# Antibody recognition of ribonuclease P protein component 1

The target is ribonuclease P protein component 1 from Methanococcus aeolicus, a subunit of the enzyme that trims the 5′ ends of precursor tRNAs. The site spans strands, helices and loops, mixing nonpolar patches with acidic and basic side chains. The binder is an antibody Fv, with heavy (HC) and light (LC) chains each numbered sequentially.

Target sequence: MITPYNILRHELIGLDVEITQSTNKSLVGLKGKIVYETRNTINIERFDNSKEVMIPKDIAVFKFKLNEEYIEVIGELLMGRPEDRLKRKIKNIYPY

Starting design: VH: QITLKESGPTLVKPTQTLTLTCTVSGFSVADFSIHWIRQPPGKALEWLGVIYLFDVELYNAAFMSRLTITKDNSKNQVVLTMNNMDPVDTATYYCARPERGGIALPYWGQGTLVTVSS VL: DIQMTQSPSSLSASVGDRVTITCKASQDVFDMLAWYQQKPGKAPKLLIYDATTRDTGVPDRFSGSGYGTDFTFTISSLQPEDIATYFCQQYESYPRTFGQGTKLEIK

A model of the two together, with the target as the first chain:
């Protein structure tokens, strides 16, 4: 069950992630593992230095590794409480 | 000060294409999503679509066959194009923006009434 | 599409009264619900977001409550300037959908 839209209701903590676009250009290319999530932010532990960075969801595009695929998601679509986001119906987010 | 302003024709004939421009000030359209919403006279608001950061669009399925939203970062503008206008499309058209860290829409333009009539 | 149903469609109340408007979603929208005020000829004004949080500068006589499908908007003590139409909006699902509105009049 691997589609671009499954990530919108998937647990993010523990996933590898790269920031591919951002309104903050210094974040582009940042790679790490997601260690925490809030309604509006994702915390990434960087692979290069092990430091934790808090990233607003709505300023970036995130590329996740999920199973055998890479999936890019506009972070604004990940907004919402983690516990609620896991319960969302795919049809509500993308009607296709 | 954050402002949005809709501009374009106020009278459109049936079958013609409507083009509306949302001109913004106090922020860049490169940094925030812009939504389009309309309100037929005396009726509920209808969400038309959104253009996200990085030029990704999502449309209400009821309109998506004739609706296009684009933006021009250099002019700080977002453009709504709606083909094949009909008298039922008569409405006040708004553009709106969320706040950083939010999904609800605290910033709206004043709206522009578009009448579709022969 | 998620249908948003408001009750009542209109009401009339006196200055100082407590006013309550309800909004029911056809599906679970969690707390992803906003309340707007709209005066004639004006754009909507956001009052409440995330079901319960007042937007910046909104007087504390305005409040919201609820989670899931049933939501309530309250004006604790009605003021003359509160004459308007009030409506809810869900933002859990695409398309975003709005309630039909509640027209509030002062007796």
């Amino acid at each position: 069950m691997i589609t671009p839209y499954n990530i919108l209701r998937h647990e993010l903590i523990g996933l590898d992630v790269e920031i591919t676009q951002s309104t903050n250009k210094s974040l582009v290319g940042l790679k790490g593992k997601i260690v925490y999530e809030t309604r509006n932010t994702i915390n990434i532990e960087r692979f290069d230095n092990s430091k934790e960075v808090m990233i607003p969801k709505d300023i970036a595009v995130f590329k996740f590794k999920l199973n055998e695929e890479y999936i890019e998601v506009i972070g604004e679509l990940l907004m919402g409480r983690p516990e609620d986001r896991l319960k969302r119906k795919i049809k509500n987010i993308y009607p296709y | 000060q954050i402002t949005l302003k809709e501009s374009g024709p106020t009278l459109v004939k049936p079958t013609q294409t409507l083009t509306l421009t949302c001109t913004v000030s106090g922020f860049s359209v490169a940094d925030f999503s812009i939504h389009w919403i309309r309100q037929p006279p005396g009726k509920a608001l209808e969400w038309l679509g959104v253009i996200y950061l990085f030029d990704v669009e999502l449309y209400n399925a009821a309109f998506m066959s004739r609706l296009t939203i684009t933006k021009d970062n250099s002019k700080n503008q977002v453009v709504l194009t709606m083909n094949n206008m009909d008298p039922v499309d008569t409405a006040t058209y708004y553009c709106a923006r969320p706040e950083r860290g939010g999904i609800a829409l605290p910033y709206w333009g004043q709206g522009t009434l578009v009448t579709v009539s022969s | 599409d998620i249908q948003m149903t408001q009750s009542p469609s209109s009401l009339s109340a006196s200055v100082g009264d407590r006013v309550t408007i309800t909004c029911k979603a056809s599906q679970d929208v969690f707390d992803m619900l906003a309340w707007y005020q709209q005066k004639p000829g004006k754009a909507p004004k956001l009052l409440i977001y995330d079901a319960t949080t007042r937007d910046t500068g909104v007087p504390d006589r305005f409040s919201g409550s609820g989670y899931g499908t049933d939501f309530t908007f309250t004006i604790s003590s009605l003021q003359p300037e509160d004459i308007a139409t009030y409506f809810c909006q869900q933002y859990e699902s695409y398309p975003r959908t709005f309630g039909q509105g509640t027209k509030l009049e002062i007796k």

Structures and outcomes alike are computed: variants are judged on their predicted interfaces, not by experiment.

In the starting design, the first running best, CDR-H2 lies against target Val61, Ile74, Glu76 and Leu77, while CDR-H3 reaches target Asn40, Asp58 and Met79. The LC faces target Arg39 and the stretch from Arg81 to Ile93.

## CDR-L3 and the target's C-terminal stretch

Changing LC serine 93 to glutamine leaves the ranking about the same. Serine rests against target Asn92, whereas the longer glutamine hydrogen-bonds to the backbone of target Lys89 and leans on Ile93. The exchange appears to be even, and serine stays.

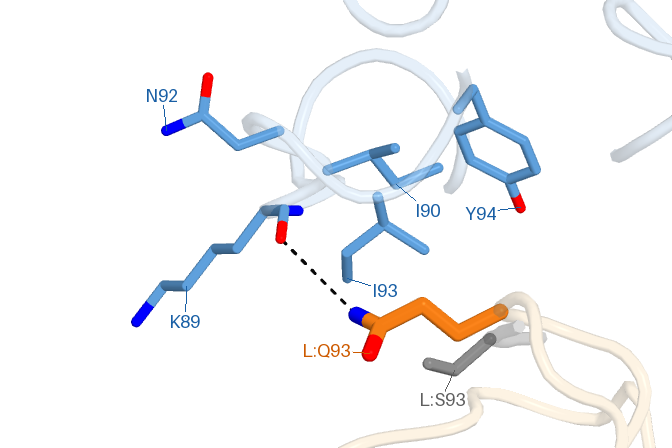
LC serine 93 to glutamine, with the old side chain gray, the new one orange, and target residues including Lys89, Asn92 and Ile93 blue. Here and below, any dashes link polar atoms that lie close in one sampled model; the description keeps to bonds found in a majority of the models.

The variant with LC glutamate 92 to aspartate ranks lower. It keeps the salt bridge and backbone hydrogen bond to target Arg88 but loses its hydrogen bond and packing with target Asn92. The shorter acid probably cannot span both partners.

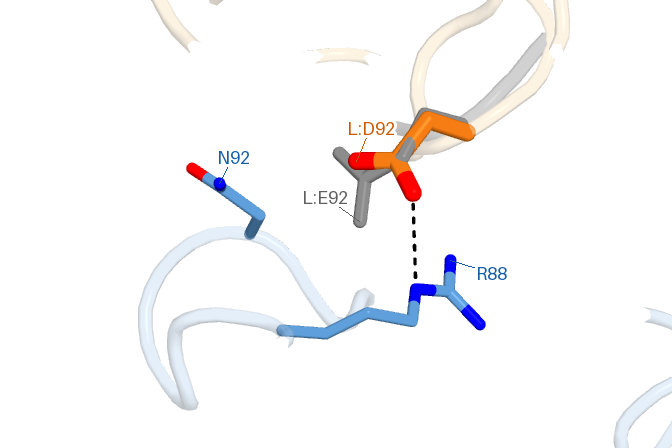
LC glutamate 92 to aspartate, beside target Arg88 and Asn92.

## CDR-L1, CDR-H2 and the flanks of CDR-H3

Pairing HC alanine 104 to serine with LC phenylalanine 30 to tyrosine gives a far poorer predicted binder. The phenylalanine lies against target Asp84, Lys87 and Arg88, while the alanine has no lasting target contact. Each substitution adds only a hydroxyl, but the variant cannot be placed reliably on the target, and neither can be blamed alone.

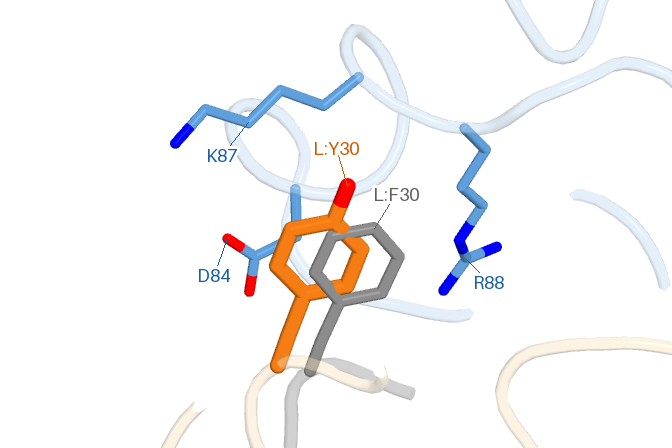
LC phenylalanine 30 to tyrosine, with target Asp84, Lys87 and Arg88.

Together, HC leucine 53 to serine and HC glutamate 99 to lysine are predicted to destabilize the complex. The leucine grazes target Thr23, Ile59 and nearby residues, while serine makes no persistent contact. HC position 99 only brushes target Asp58, whatever its charge. Lost nonpolar surface may matter, though the two effects are not separated.

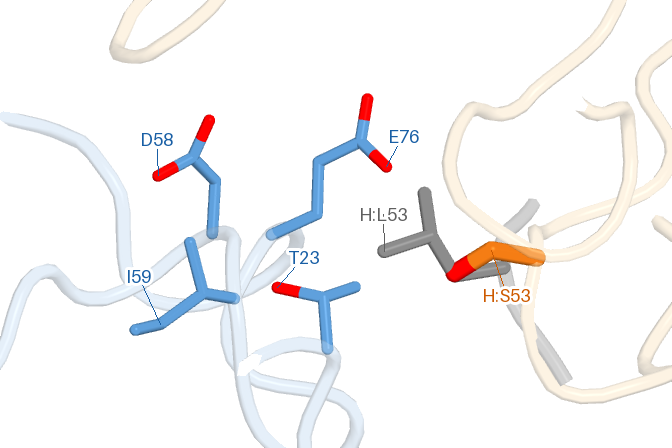
HC leucine 53 to serine, near target Thr23, Asp58, Ile59 and Glu76.

## The salt bridges of the CDR3 loops

Substituting LC glutamate 92 to leucine is predicted to be severely damaging. Leucine cannot reproduce the salt bridge to target Arg88, and the model finds no dependable arrangement for the complex. Set beside the milder loss with aspartate, this suggests that charge matters most here and reach comes second.

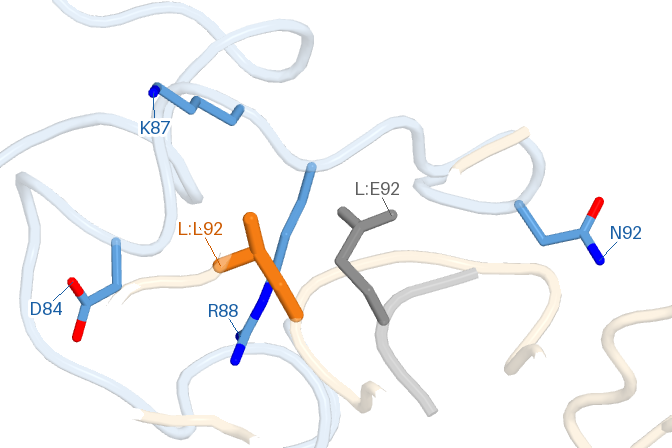
LC glutamate 92 to leucine, with target Asp84, Lys87, Arg88 and Asn92.

With HC arginine 100 to aspartate, the design ranks far lower. Arginine forms a salt bridge with target Asp58, hydrogen-bonds to its backbone and lies along both it and Ile59. Reversing the charge plausibly turns attraction into repulsion, although the new placement is too uncertain to interpret.

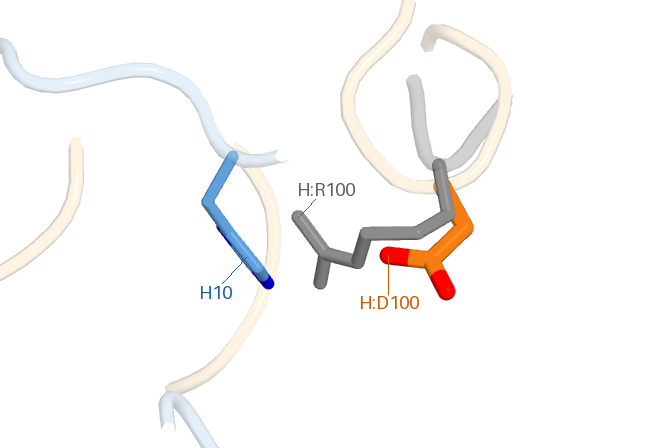
HC arginine 100 to aspartate, with the old binder overlaid on the new pose and target His10 drawn.

## Packing at CDR-H3 and CDR-L1

The substitution of HC isoleucine 103 to leucine is predicted to stabilize the complex, and this variant becomes the running best. Isoleucine contacts target Met79; leucine keeps that contact and adds target Glu76. Since the two are isomers, the gain probably comes from shape, with the branch one carbon farther from the backbone.

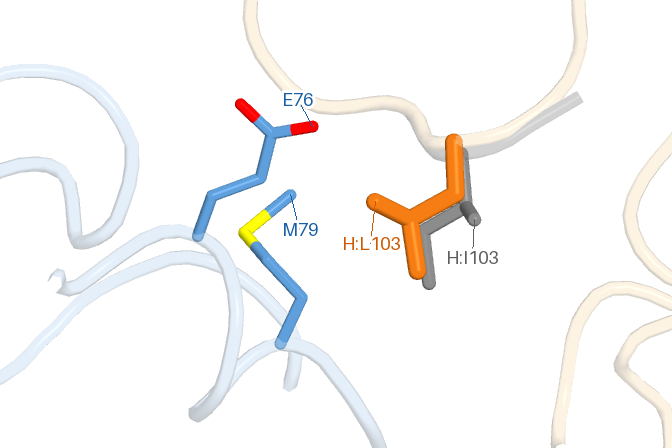
HC isoleucine 103 to leucine, beside target Glu76 and Met79.

On this background, HC alanine 104 to serine with LC phenylalanine 30 to tyrosine ranks lower than the running best. Tyrosine meets the same target residues as phenylalanine, Asp84, Lys87 and Arg88, and the serine finds no steady partner. Elsewhere, HC Tyr52 loses target Ile74 while the LC gains contacts with target Arg39 and Arg81. These mixed changes do not clearly explain the decline.

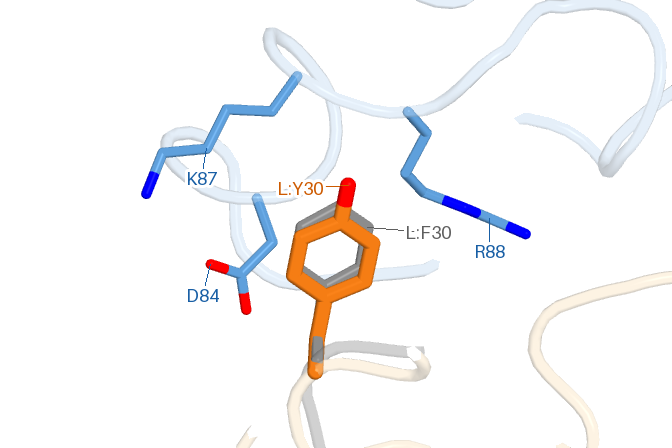
LC phenylalanine 30 to tyrosine, alongside target Asp84, Lys87 and Arg88.

## Polar positions in the LC loops and CDR-H3

Changing LC serine 93 to aspartate is predicted to be tolerated, without advantage, and is not kept. Both residues touch and hydrogen-bond to target Asn92, so the added charge seems to alter little.

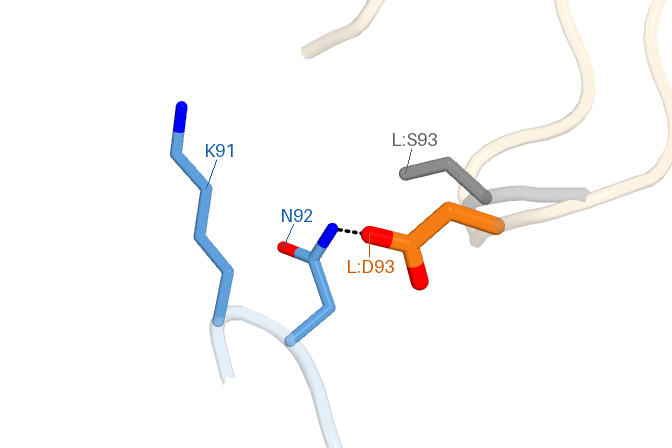
LC serine 93 to aspartate, near target Lys91 and Asn92.

Combining HC glycine 102 to glutamine with LC serine 93 to aspartate yields a slightly better predicted binder, and both enter the running best. The aspartate leaves target Asn92 for a hydrogen bond to the backbone of target Lys91. Glutamine, like glycine, only skims target Asp58 and Met79. Because aspartate alone is neutral, the small gain seems to need the glutamine, though its contacts do not show why.

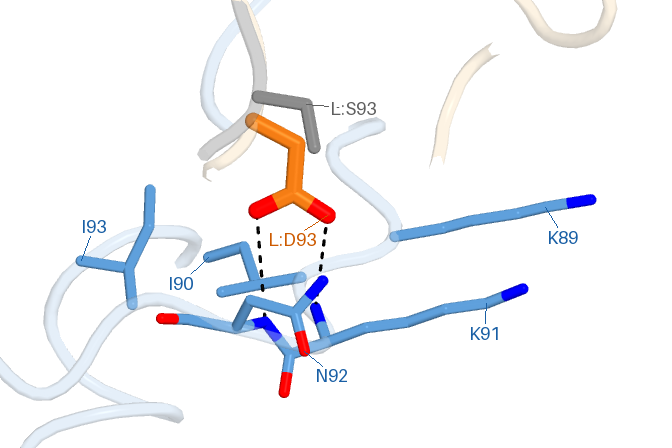
LC serine 93 to aspartate, along the target segment from Lys89 to Ile93.

The variant carrying LC aspartate 31 to tyrosine ranks far lower. Aspartate forms a salt bridge with target Arg39, despite sitting near the like-charged target Asp84. Tyrosine instead rests on target Arg39, Gly80 and Arg81. Extra packing apparently cannot replace a negative charge beside these arginines.

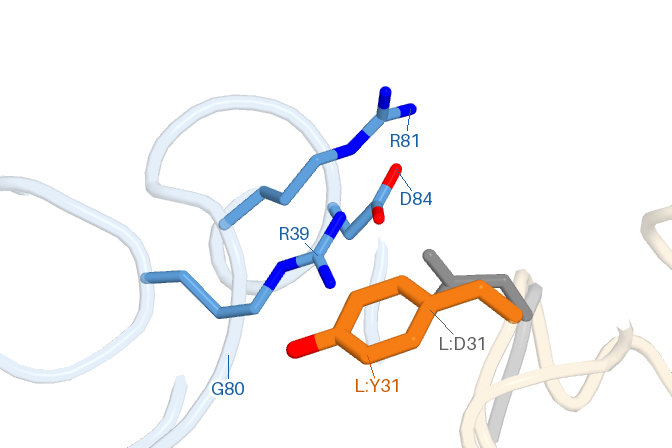
LC aspartate 31 to tyrosine, among target Arg39, Gly80, Arg81 and Asp84.

Taking LC aspartate 93 to glutamine makes no appreciable difference to the ranking, so aspartate remains. The hydrogen bond moves from the backbone of target Lys91 to that of Lys89. This loop seems to offer alternative partners to different polar side chains.

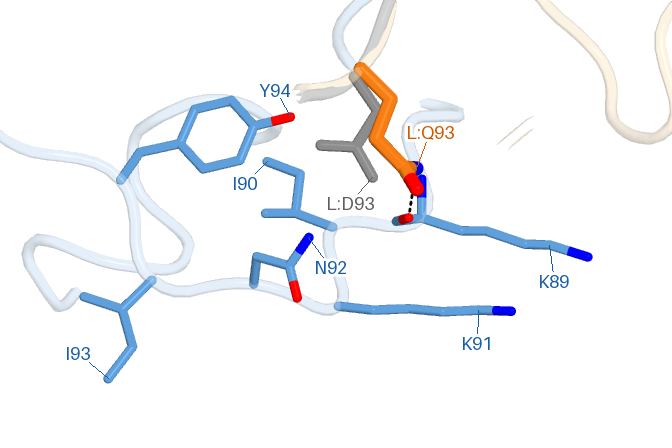
LC aspartate 93 to glutamine, along target Lys89 to Tyr94.

## The HC loops around target Asp58 and Glu76

Introducing HC arginine 100 to tyrosine alongside HC glycine 101 to glutamine is predicted to be damaging. Tyrosine retains contact with target Ile59 but gives up the salt bridge and hydrogen bond to Asp58. Glutamine preserves glycine's backbone hydrogen bonds to target Asn40 and Asp58 and adds packing against Asn40. The lost charge pair is a plausible cause, consistent with the aspartate variant at HC position 100, but glutamine may contribute.

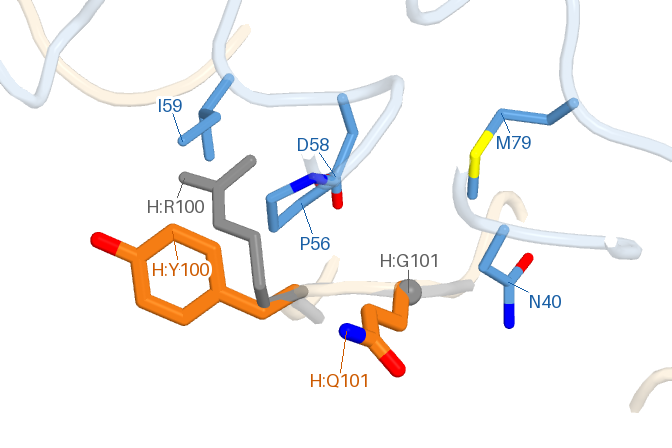
HC arginine 100 to tyrosine and glycine 101 to glutamine, with target residues including Asn40, Asp58 and Ile59.

The change of HC tyrosine 52 to methionine is predicted to be advantageous and joins the running best. Methionine keeps the contacts with target Ile74 and Glu76 but releases Leu77, which LC Tyr94 now touches. HC Leu58 also gains target Pro95, and LC Asp93 hydrogen-bonds to target Tyr94, although some LC packing is lost. A slimmer, flexible side chain may let neighbouring loops settle more favorably.

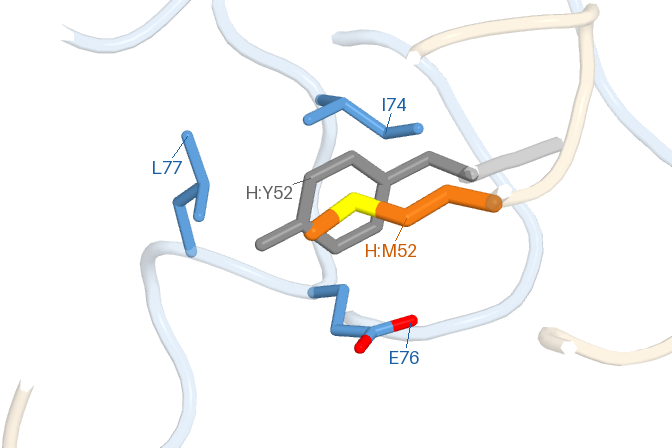
HC tyrosine 52 to methionine, beside target Ile74, Glu76 and Leu77.

## The CDR-L1 patch and the HC periphery

With LC phenylalanine 30 to arginine, the antibody is a far poorer predicted binder. Arginine still touches target Asp84 and Arg88 and adds a hydrogen bond to the Asp84 backbone, but it loses Lys87 and brings positive charge close to Arg88. Repulsion and the missing ring probably outweigh the new bond.

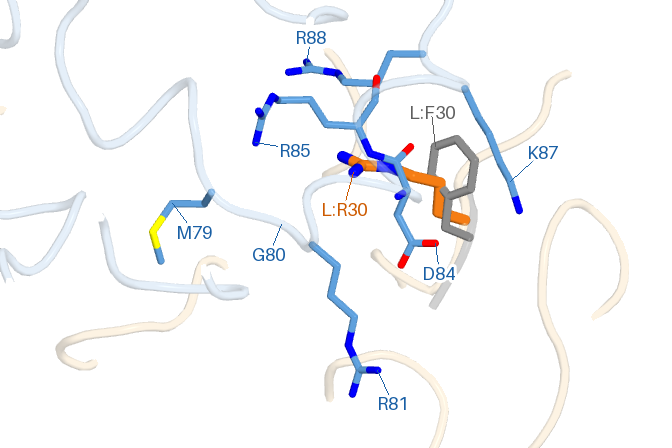
LC phenylalanine 30 to arginine, with target residues including Asp84, Lys87 and Arg88.

A variant joining HC glutamate 57 to lysine with HC glutamine 102 to arginine ranks about level with the running best and is not adopted. Before and after, HC position 57 makes only glancing contact with target Pro95, as HC position 102 does with target Asp58 and Met79. Such loose contact may explain why the charge changes are tolerated.

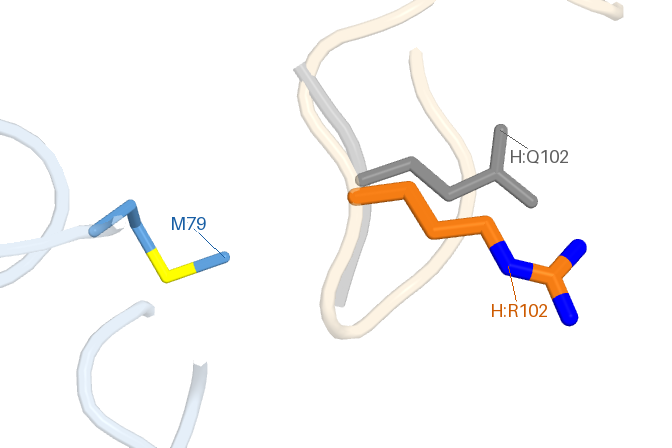
HC glutamine 102 to arginine, near target Met79.

## The whole interface

The overall best design carries HC tyrosine 52 to methionine, HC glycine 102 to glutamine, HC isoleucine 103 to leucine and LC serine 93 to aspartate. It ranks far higher than the start, and its interface is predicted with confidence.

Final design: VH: QITLKESGPTLVKPTQTLTLTCTVSGFSVADFSIHWIRQPPGKALEWLGVIMLFDVELYNAAFMSRLTITKDNSKNQVVLTMNNMDPVDTATYYCARPERGQLALPYWGQGTLVTVSS VL: DIQMTQSPSSLSASVGDRVTITCKASQDVFDMLAWYQQKPGKAPKLLIYDATTRDTGVPDRFSGSGYGTDFTFTISSLQPEDIATYFCQQYEDYPRTFGQGTKLEIK

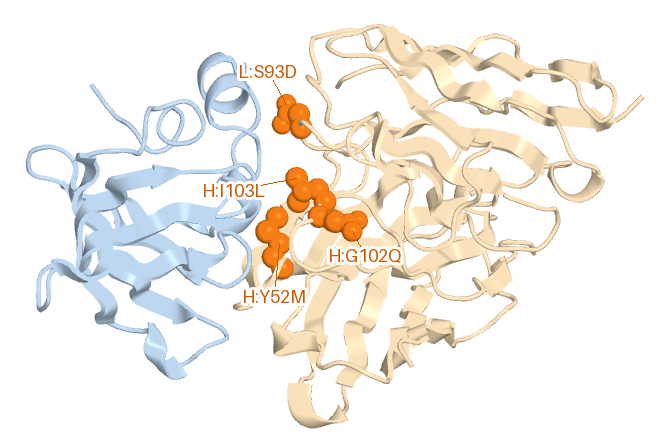
The final complex, with the target pale blue, the binder pale orange and side chains that differ from the start as orange spheres.

The predictions favor a binder that complements this target's charges: arginine at HC 100 for target Asp58, aspartate at LC 31 for target Arg39, and the full length of glutamate at LC 92 near target Arg88. Around these pairs they favor well-fitted nonpolar side chains: methionine at HC 52 against target Ile74 and Glu76, leucine at HC 103 against target Glu76 and Met79, and phenylalanine at LC 30 across target Asp84, Lys87 and Arg88.

LC 93 and HC 102 are more permissive, accepting different polar residues with little predicted effect. The changes to avoid, on these predictions, are removing or reversing the paired charges, shortening LC Glu92, and placing a positive side chain at LC 30.